# Side-chain replacements in a minibinder against an SCP-2 sterol transfer protein

How can a helix cover a surface rich in leucine, methionine and phenylalanine while also suiting the charged and polar groups around it? That is the problem posed by this site on an SCP-2 sterol transfer family protein from Rhodobacterales.

Target sequence: MSDVVTAAVDALNARLDGTGFDGIAKFVIMDEGSIIIDNDGARASKDMAGDHEADVTLTADTDTFQQIIEGDLNPTTAFMSGRMKIDGDMGAAMRLGGVLS

Starting minibinder, 83 residues: SPAAAAEIRRELFIHRLIYLFLVLAHLIAGFREVEAAGERGLSPREQRRKRAEIVREAEELQRRLRREMERAMRRLIRRLARA

Folding the sequences together gives this model.
Amino acid sequence: MSDVVTAAVDALNARLDGTGFDGIAKFVIMDEGSIIIDNDGARASKDMAGDHEADVTLTADTDTFQQIIEGDLNPTTAFMSGRMKIDGDMGAAMRLGGVLS
Amino acid sequence: SPAAAAEIRRELFIHRLIYLFLVLAHLIAGFREVEAAGERGLSPREQRRKRAEIVREAEELQRRLRREMERAMRRLIRRLARA
């Protein structure tokens, strides 16, 4: 389990503060692992994009993810250049963003 | 302090993740709607116009979320300075 995935899970669970997500979201950080967010909160997983069904899946490599977090890469630019992908139900993605707000 | 620095980094991470999901969902949902309209006969010129509008909307959303993040970070830093 990479330090990036572990830190992300801890931050997500602290933000959720016992609130679950009504759906299944998967955040895949290539070569690091994945994070599953559901009604039980966030947890680390070995799942790749296609392993278990999710309502929405976001995929990026470690460098892309870190650059966005540090403010060095605009998410719109990352998507338009193909460095980041999001697949599935966009309503679920927007609901997840709202729960984390 | 190291603990305060860690908390600030955690909050930055969460705010970046929030706006990542909201901005990307807006872009992809908008682009899927333009693609569907193209299948129904919307011209390539109009498709390009609509995609440009969706990008502008995403950039406005990013600016708004950045301002909200900055306000949240100022409140956090102020709180940690008093602790």
């Amino acid at each position: 389990m990479s330090d990036v995935v572990t830190a992300a899970v801890d931050a997500l669970n602290a933000r959720l503060d016992g609130t679950g997500f009504d759906g299944i979201a998967k955040f895949v950080i290539m070569d690091e692992g994945s994070i599953i967010i559901d009604n039980d909160g966030a947890r680390a997983s070995k799942d790749m994009a296609g392993d278990h069904e999710a309502d929405v899946t976001l995929t990026a490599d470690t460098d892309t993810f870190q650059q966005i977090i540090e403010g060095d890469l605009n998410p719109t630019t990352a998507f338009m250049s193909g460095r980041m992908k999001i697949d599935g139900d966009m309503g679920a993605a927007m609901r997840l963003g709202g729960v984390l707000s | 302090s190291p603990a305060a620095a860690a908390e600030i980094r955690r909050e930055l991470f969460i705010h970046r993740l929030i706006y990542l999901f909201l901005v990307l969902a807006h872009l992809i949902a908008g682009f899927r709607e333009v693609e569907a309209a193209g299948e129904r006969g919307l011209s390539p010129r109009e498709q390009r116009r609509k995609r440009a509008e969706i990008v502008r909307e995403a950039e406005e959303l990013q600016r708004r979320l950045r301002r909200e993040m900055e306000r949240a970070m100022r409140r956090l830093i102020r709180r940690l300075a008093r602790a």

The binder's first helix supplies most of the interface. All structures here are modeled, so every effect on binding is a prediction and not a measurement. Each mutant is made from, and compared with, the baseline, meaning the best design so far.

## Leucine 17 to valine, isoleucine 18 to aspartate

Binder Leu17 touches target Leu12 and Phe27, and Ile18 touches target Leu100 and Ser101. What follows from shortening one and charging the other?

The pair is predicted to be deleterious, and no reliable bound arrangement emerges. A carboxylate beside a hydrophobic surface may be costly, though neither replacement is tested alone.

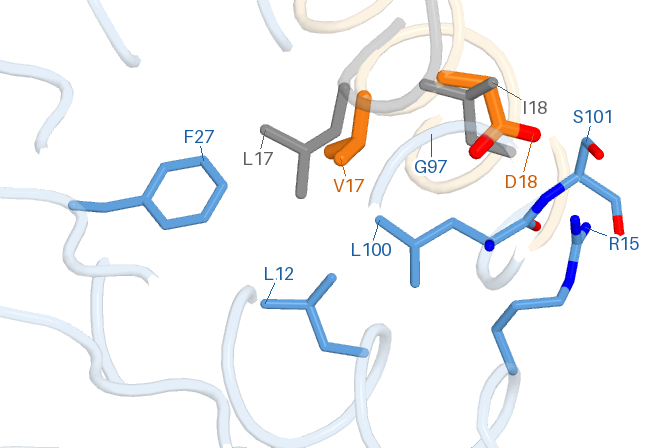
Leucine 17 to valine and isoleucine 18 to aspartate, with old side chains gray, new ones orange, and target residues including Phe27 and Leu100 blue. In every panel, a dashed line is a polar contact in that particular model; some don't hold up in repeat predictions, and the text doesn't count them.

## Phenylalanine 13 to glycine, alanine 25 to isoleucine

What if binder Phe13, against target Ala8, Ala11 and Ile69, loses its side chain while Ala25, against target Met94, grows?

This mutant is computed to be unfavorable and cannot be placed on the target with confidence. Glycine may sacrifice packing and helix stability, or isoleucine may crowd the site.

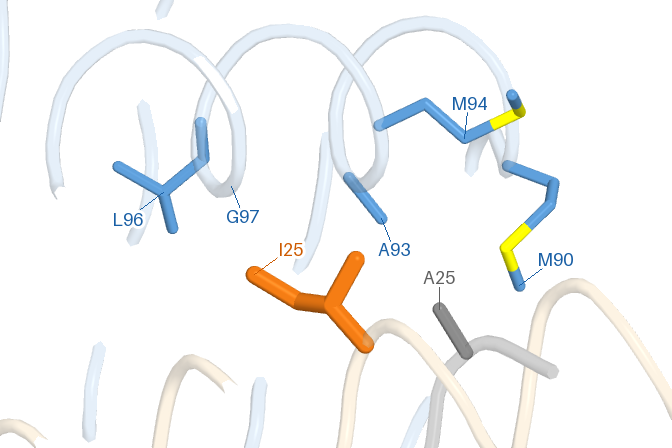
Alanine 25 to isoleucine, near target Met90, Ala93 and Met94.

## Arginine 16 to serine, valine 23 to glutamine

Binder Arg16 lies against target Ile69, while Val23 only grazes target Thr76. How do uncharged polar residues fare here?

The predicted effect is deleterious. With the binding geometry uncertain, contacts cannot explain why.

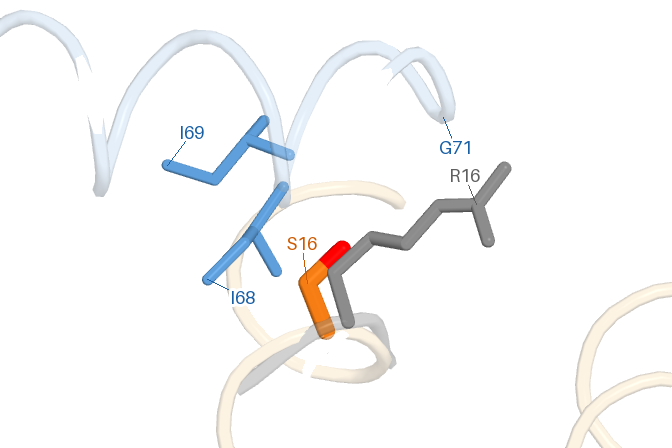
Arginine 16 to serine, near target Ile68, Ile69 and Gly71.

## Phenylalanine 13 to isoleucine, glutamine 62 to glutamate

Binder Phe13 covers target Ala8, Ala11 and Ile69, and Gln62 hydrogen-bonds to target Thr76. What do a smaller hydrophobe and an acid do?

Together they are computed to be strongly favorable, and this mutant becomes the baseline. Ile13 meets target Ala7, Ala11 and Ile69, while Glu62 touches target Asn74 and hydrogen-bonds to both the backbone and side chain of Thr76. Binder Arg9 gains a salt bridge to target Asp3, and binder Arg16 a hydrogen bond to the backbone of target Glu70. A carboxylate is a strong acceptor, and isoleucine may fit the alanine patch better, but their contributions cannot be separated.

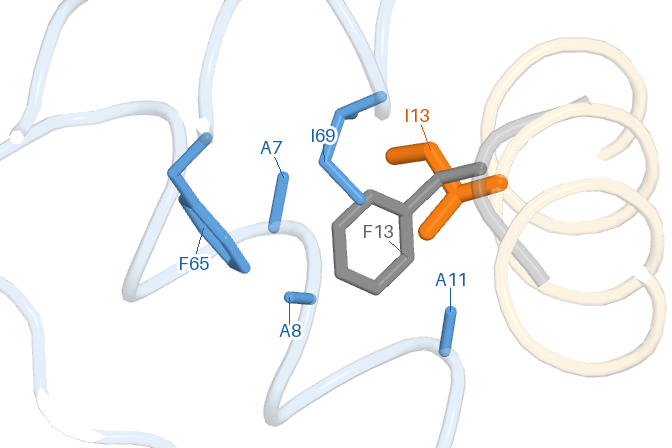
Phenylalanine 13 to isoleucine, near target Ala7, Ala11 and Ile69.

## Isoleucine 14 to glutamate, valine 55 to tryptophan

Binder Ile14 contacts target Leu12, Arg15 and Leu100, and Val55 contacts target Met80. What comes of adding charge and bulk?

The combination is predicted to be deleterious. Glu14 forms a salt bridge with target Arg15, but binder Glu11 loses its own, and Trp55 merely brushes target Thr76. The mutant seems to surrender hydrophobic packing just to exchange one ion pair for another.

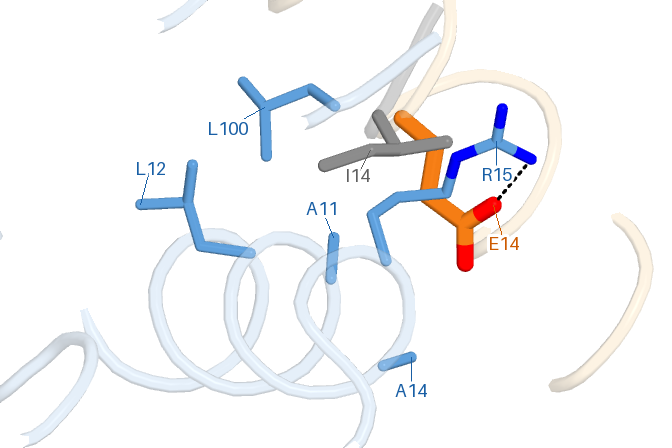
Isoleucine 14 to glutamate, near target Leu12, Arg15 and Leu100.

## Arginine 10 to glycine, leucine 22 to isoleucine

Does it matter if binder Arg10, on target Ala11, loses its side chain and Leu22, on target Gly97, changes its branching?

The pair is predicted to be neutral, so the baseline stands. Gly10 hardly reaches target Ala11, while Ile22 keeps its contact. Gains at binder Tyr19 may offset packing lost elsewhere.

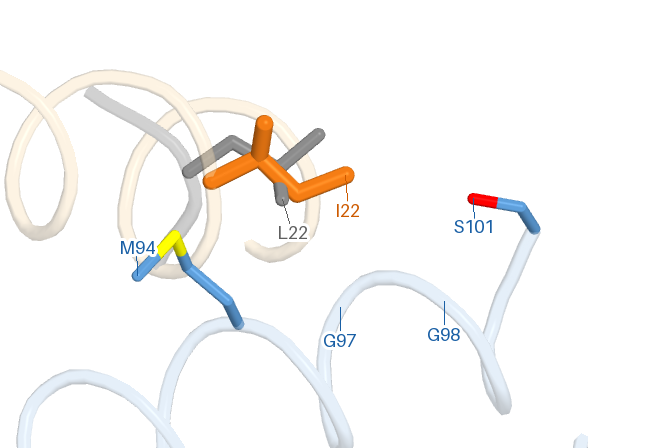
Leucine 22 to isoleucine, near target Met94 and Gly97.

## Isoleucine 18 to arginine, phenylalanine 21 to valine

Binder Ile18 touches target Leu100, and Phe21 sits among target Leu58, Leu96 and Leu100. How do a long cation and a small hydrophobe compare?

They are computed to be favorable, and both enter the baseline. Arg18 lies along target Leu100 and Ser101, Val21 meets target Phe27, Ala93 and Leu96, and binder Leu17 gains target Phe65. Arginine can plausibly pack with its hydrocarbon stem while leaving its charge in water, although either replacement could account for the gain.

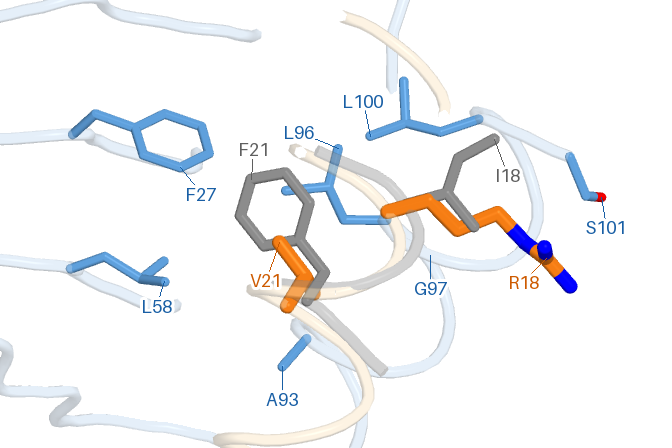
Phenylalanine 21 to valine and isoleucine 18 to arginine, near target Phe27, Leu96 and Leu100.

## Leucine 20 to isoleucine

Binder Leu20 nestles among target Phe27, Leu58, Ile68, Pro75 and Met84. What does its isomer do?

Isoleucine is predicted to be deleterious. It keeps target Ile68 and Met84 and adds Phe65, but loses Phe27, Leu58 and Pro75. Binder Arg16 also loses its hydrogen bonds to the target backbone. Branching nearer the helix probably fits this pocket less well.

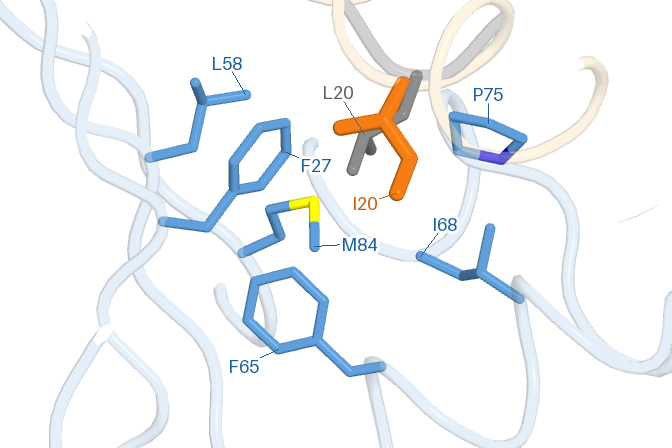
Leucine 20 to isoleucine, near target Phe27, Leu58 and Ile68.

## Glutamate 11 to arginine, valine 23 to phenylalanine

Binder Glu11 pairs with target Arg15, and Val23 touches target Pro75 and Thr76. What happens with a reversed charge and an added ring?

The computed result is unfavorable. Arg11 puts positive charge beside target Arg15, and Phe23 retains only Thr76, while binder Leu24, Leu27 and Phe31 each lose some packing. Repulsion and crowding may both contribute.

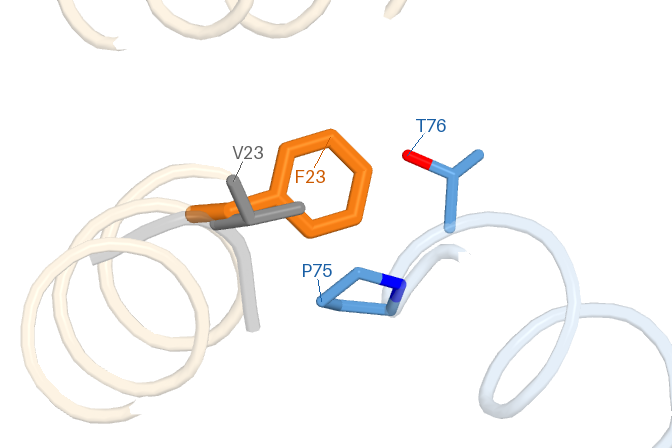
Valine 23 to phenylalanine, near target Pro75 and Thr76.

## Isoleucine 28 to glycine

Binder Ile28 rests against target Phe79, Ile86 and Met90. What does removing its side chain do?

The replacement is predicted to be beneficial and joins the baseline. Gly28 scarcely touches those residues, but binder Leu24, Ala25 and Ala29 gain contacts with target Leu58, Met94 and Met90, respectively. Less bulk may let the helix settle closer, outweighing losses that include a salt bridge from binder Arg32 to target Asp87.

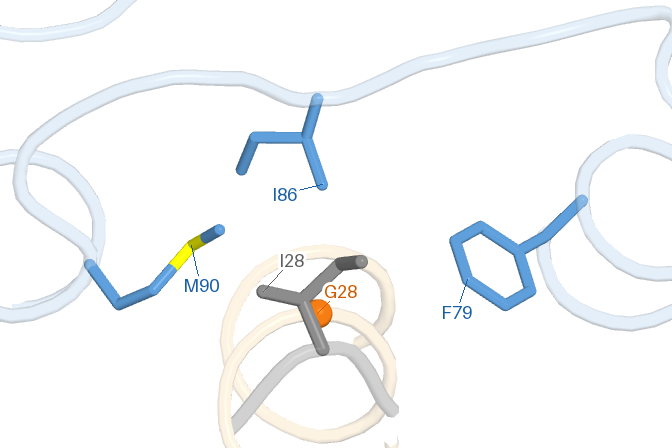
Isoleucine 28 to glycine, near target Phe79, Ile86 and Met90.

## Alanine 29 to methionine

Binder Ala29 touches target Met90. Does a longer side chain change anything?

Methionine is predicted to be neutral and is not kept. It touches the same residue and finds no new partner.

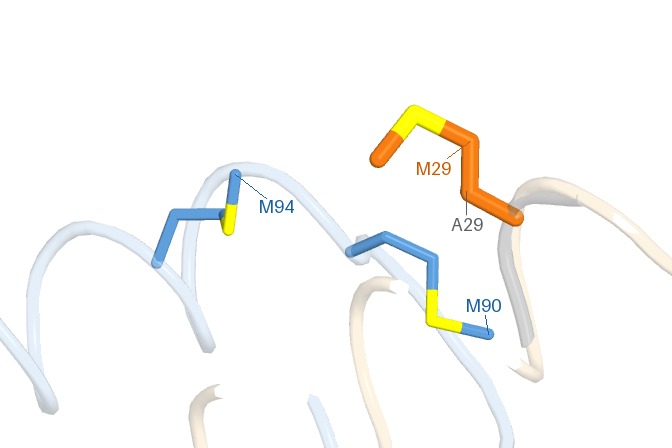
Alanine 29 to methionine, near target Met90 and Met94.

## Glutamate 70 to arginine

The binder's Glu70, on its second helix, has no lasting target contact. Does its charge matter?

Computed binding is essentially unchanged, and the baseline stays. Arginine makes no stable contact either, presumably because it lies outside the interface.

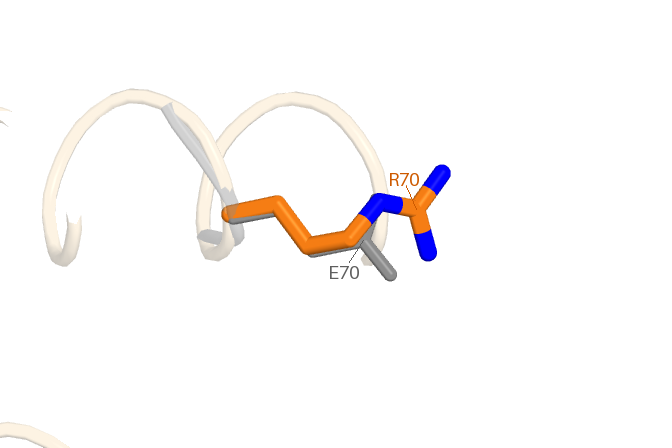
Glutamate 70 to arginine, with no target residue near enough to show.

## Arginine 10 to lysine

How does lysine compare with binder Arg10, which leans on target Ala11?

The exchange is predicted to be neutral and is set aside. Lys10 preserves both charge and contact, which likely explains the similarity.

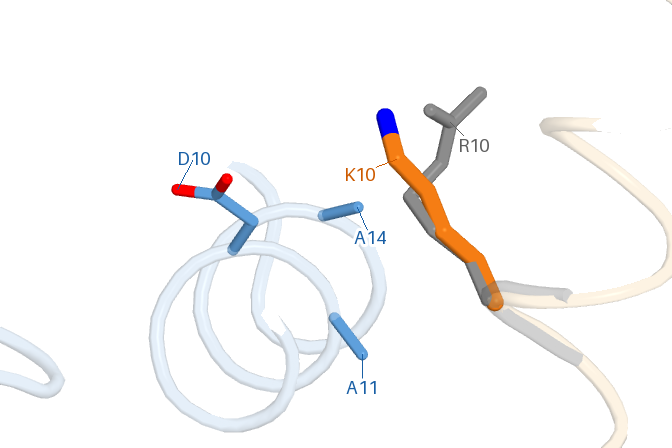
Arginine 10 to lysine, near target Asp10, Ala11 and Ala14.

## Leucine 17 to glutamine

Binder Leu17 contacts target Leu12, Phe27, Phe65 and Ile69. What happens to an amide in these surroundings?

The prediction is neutral, so leucine stays. Gln17 loses both aromatic partners but keeps the others, and it touches target Ala8 and hydrogen-bonds to its backbone. That bond may compensate for the lost packing.

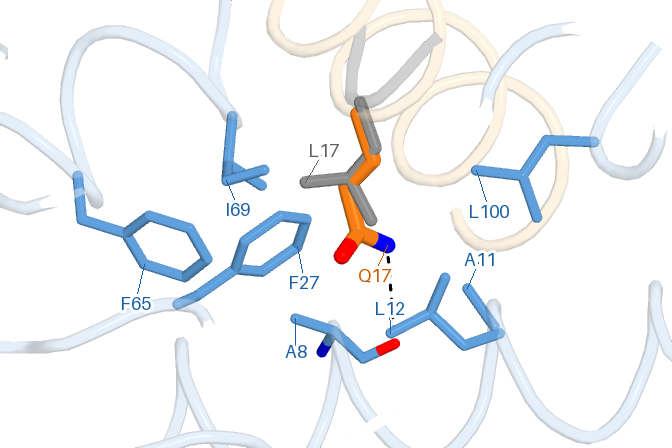
Leucine 17 to glutamine, near target Ala8, Leu12 and Ile69.

## Valine 21 to tyrosine

Binder Val21 meets target Phe27, Ala93 and Leu96. What if an aromatic ring returns here?

Tyrosine is computed to make little difference and is not adopted. It trades target Phe27 for Leu58. The position apparently accepts a ring, so size alone is a doubtful explanation for the earlier gain involving valine.

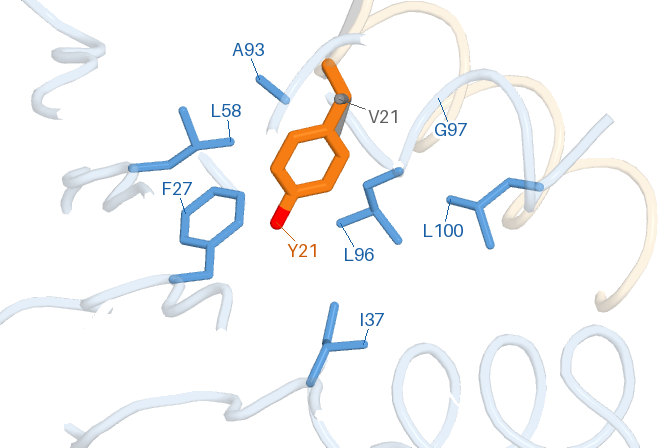
Valine 21 to tyrosine, near target Leu58, Ala93 and Leu96.

## Valine 21 to isoleucine

What does one more carbon do for binder Val21, amid target Phe27, Ala93 and Leu96?

Its predicted effect is neutral, leaving the baseline in place. Ile21 keeps the same partners, suggesting an equivalent fit, although binder Arg18 gains a hydrogen bond to the backbone of target Gly97.

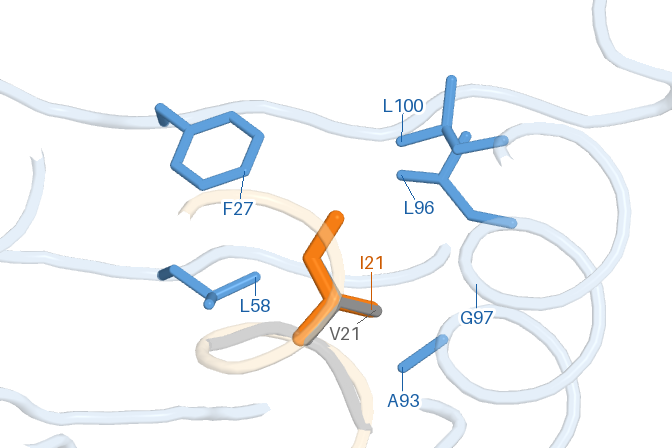
Valine 21 to isoleucine, near target Phe27, Ala93 and Leu96.

## Alanine 29 to glutamate

How does an acid fare in place of binder Ala29, beside target Met90?

This mutant is predicted to be neutral, and alanine remains. Glu29 still touches target Met90, perhaps with its charge turned toward water.

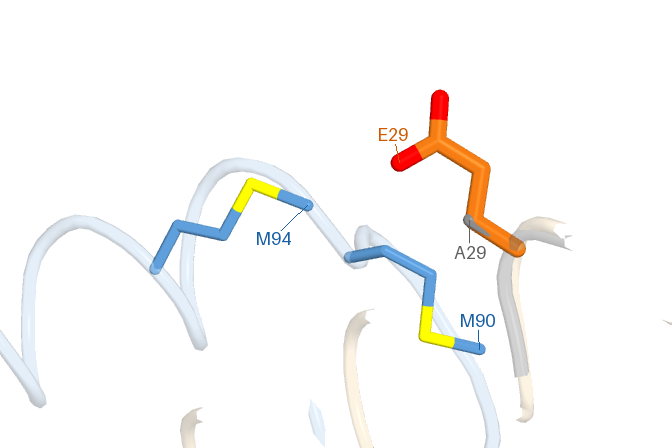
Alanine 29 to glutamate, near target Met90 and Met94.

## Glycine 28 to asparagine, alanine 58 to phenylalanine

Binder Gly28 just skims target Phe79, Ile86 and Met90, as Ala58 does target Thr76. What if both grow?

The pair is computed to be unfavorable. Both new side chains pack against those neighbors, but binder Arg16, Val23 and Leu24 lose target Ile69, Pro75 and Leu58, respectively. Bulk at either position may push the first helix out of place.

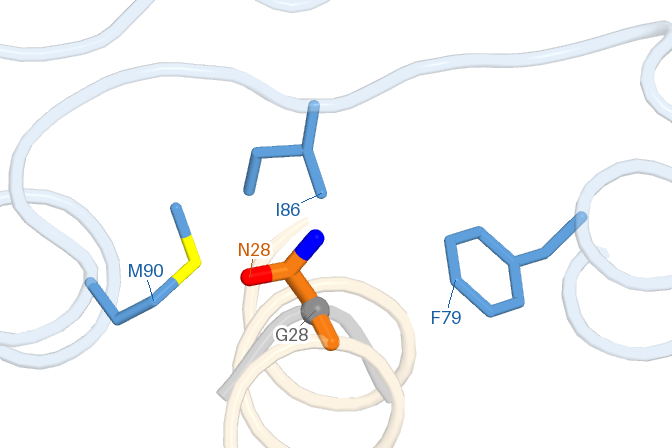
Glycine 28 to asparagine, near target Phe79, Ile86 and Met90.

## Valine 21 to isoleucine, glutamate 53 to arginine

Binder Val21 touches target Phe27, Ala93 and Leu96, whereas binder Glu53 has no persistent target partner. What does replacing both do?

Together they are predicted to be neutral, and neither is kept. The contacts match those seen with Ile21 alone, and Arg53 likewise seems to stay clear of the target.

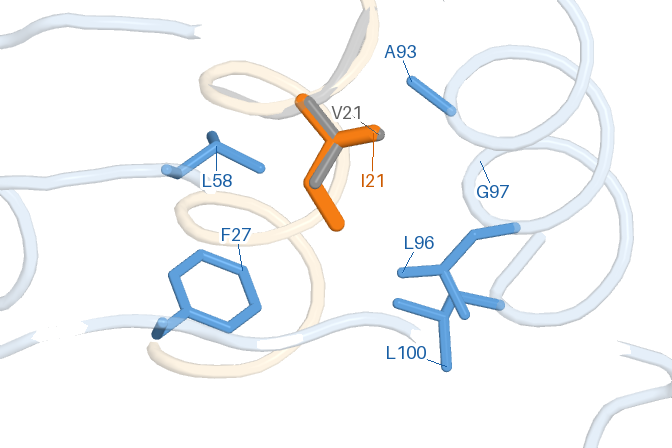
Valine 21 to isoleucine, among target Phe27, Leu58, Ala93 and Leu96.

## Which design ranks highest?

The best is the baseline established by isoleucine 28 to glycine, which also carries Ile13, Arg18, Val21 and Glu62. It is computed to be far more favorable than the start, and its interface is modeled with confidence.

Final sequence: SPAAAAEIRRELIIHRLRYLVLVLAHLGAGFREVEAAGERGLSPREQRRKRAEIVREAEELERRLRREMERAMRRLIRRLARA

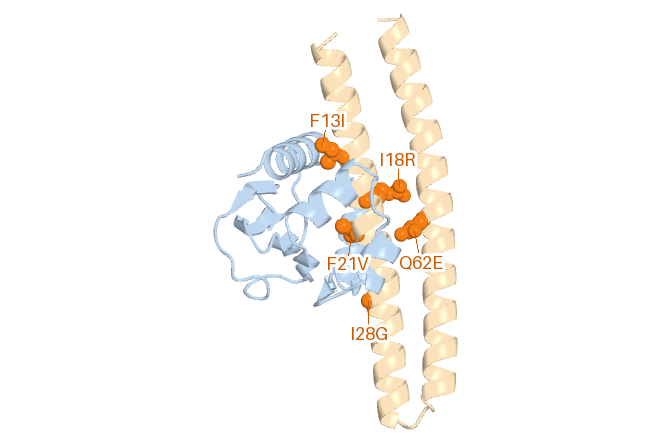
The final complex, with the target pale blue, the binder pale orange, and side chains that differ from the start as orange spheres.

## What does this target want from a binder?

The predictions favor a hydrophobic helical face built on binder Ile13, Ile14, Leu17, Leu20, Val21, Leu24, Leu27 and Phe31. Position 20 prefers leucine to its isomer, whereas 21 accepts several sizes and 17 tolerates a hydrogen-bonding glutamine. Glycine does best among the residues tried at 28, while 10, 29, 53 and 70 appear permissive.

Around that face, the favored design pairs binder Arg9 with target Asp3, lays binder Arg18 along target Leu100, and offers binder Glu62 as an acceptor to target Thr76. The predictions discourage isoleucine at 20 and 28. Less certainly, since these come from paired replacements, they also argue against acids at 14 and 18, glycine at 13, serine at 16, positive charge at 11, and added bulk at 23, 25, 55 and 58.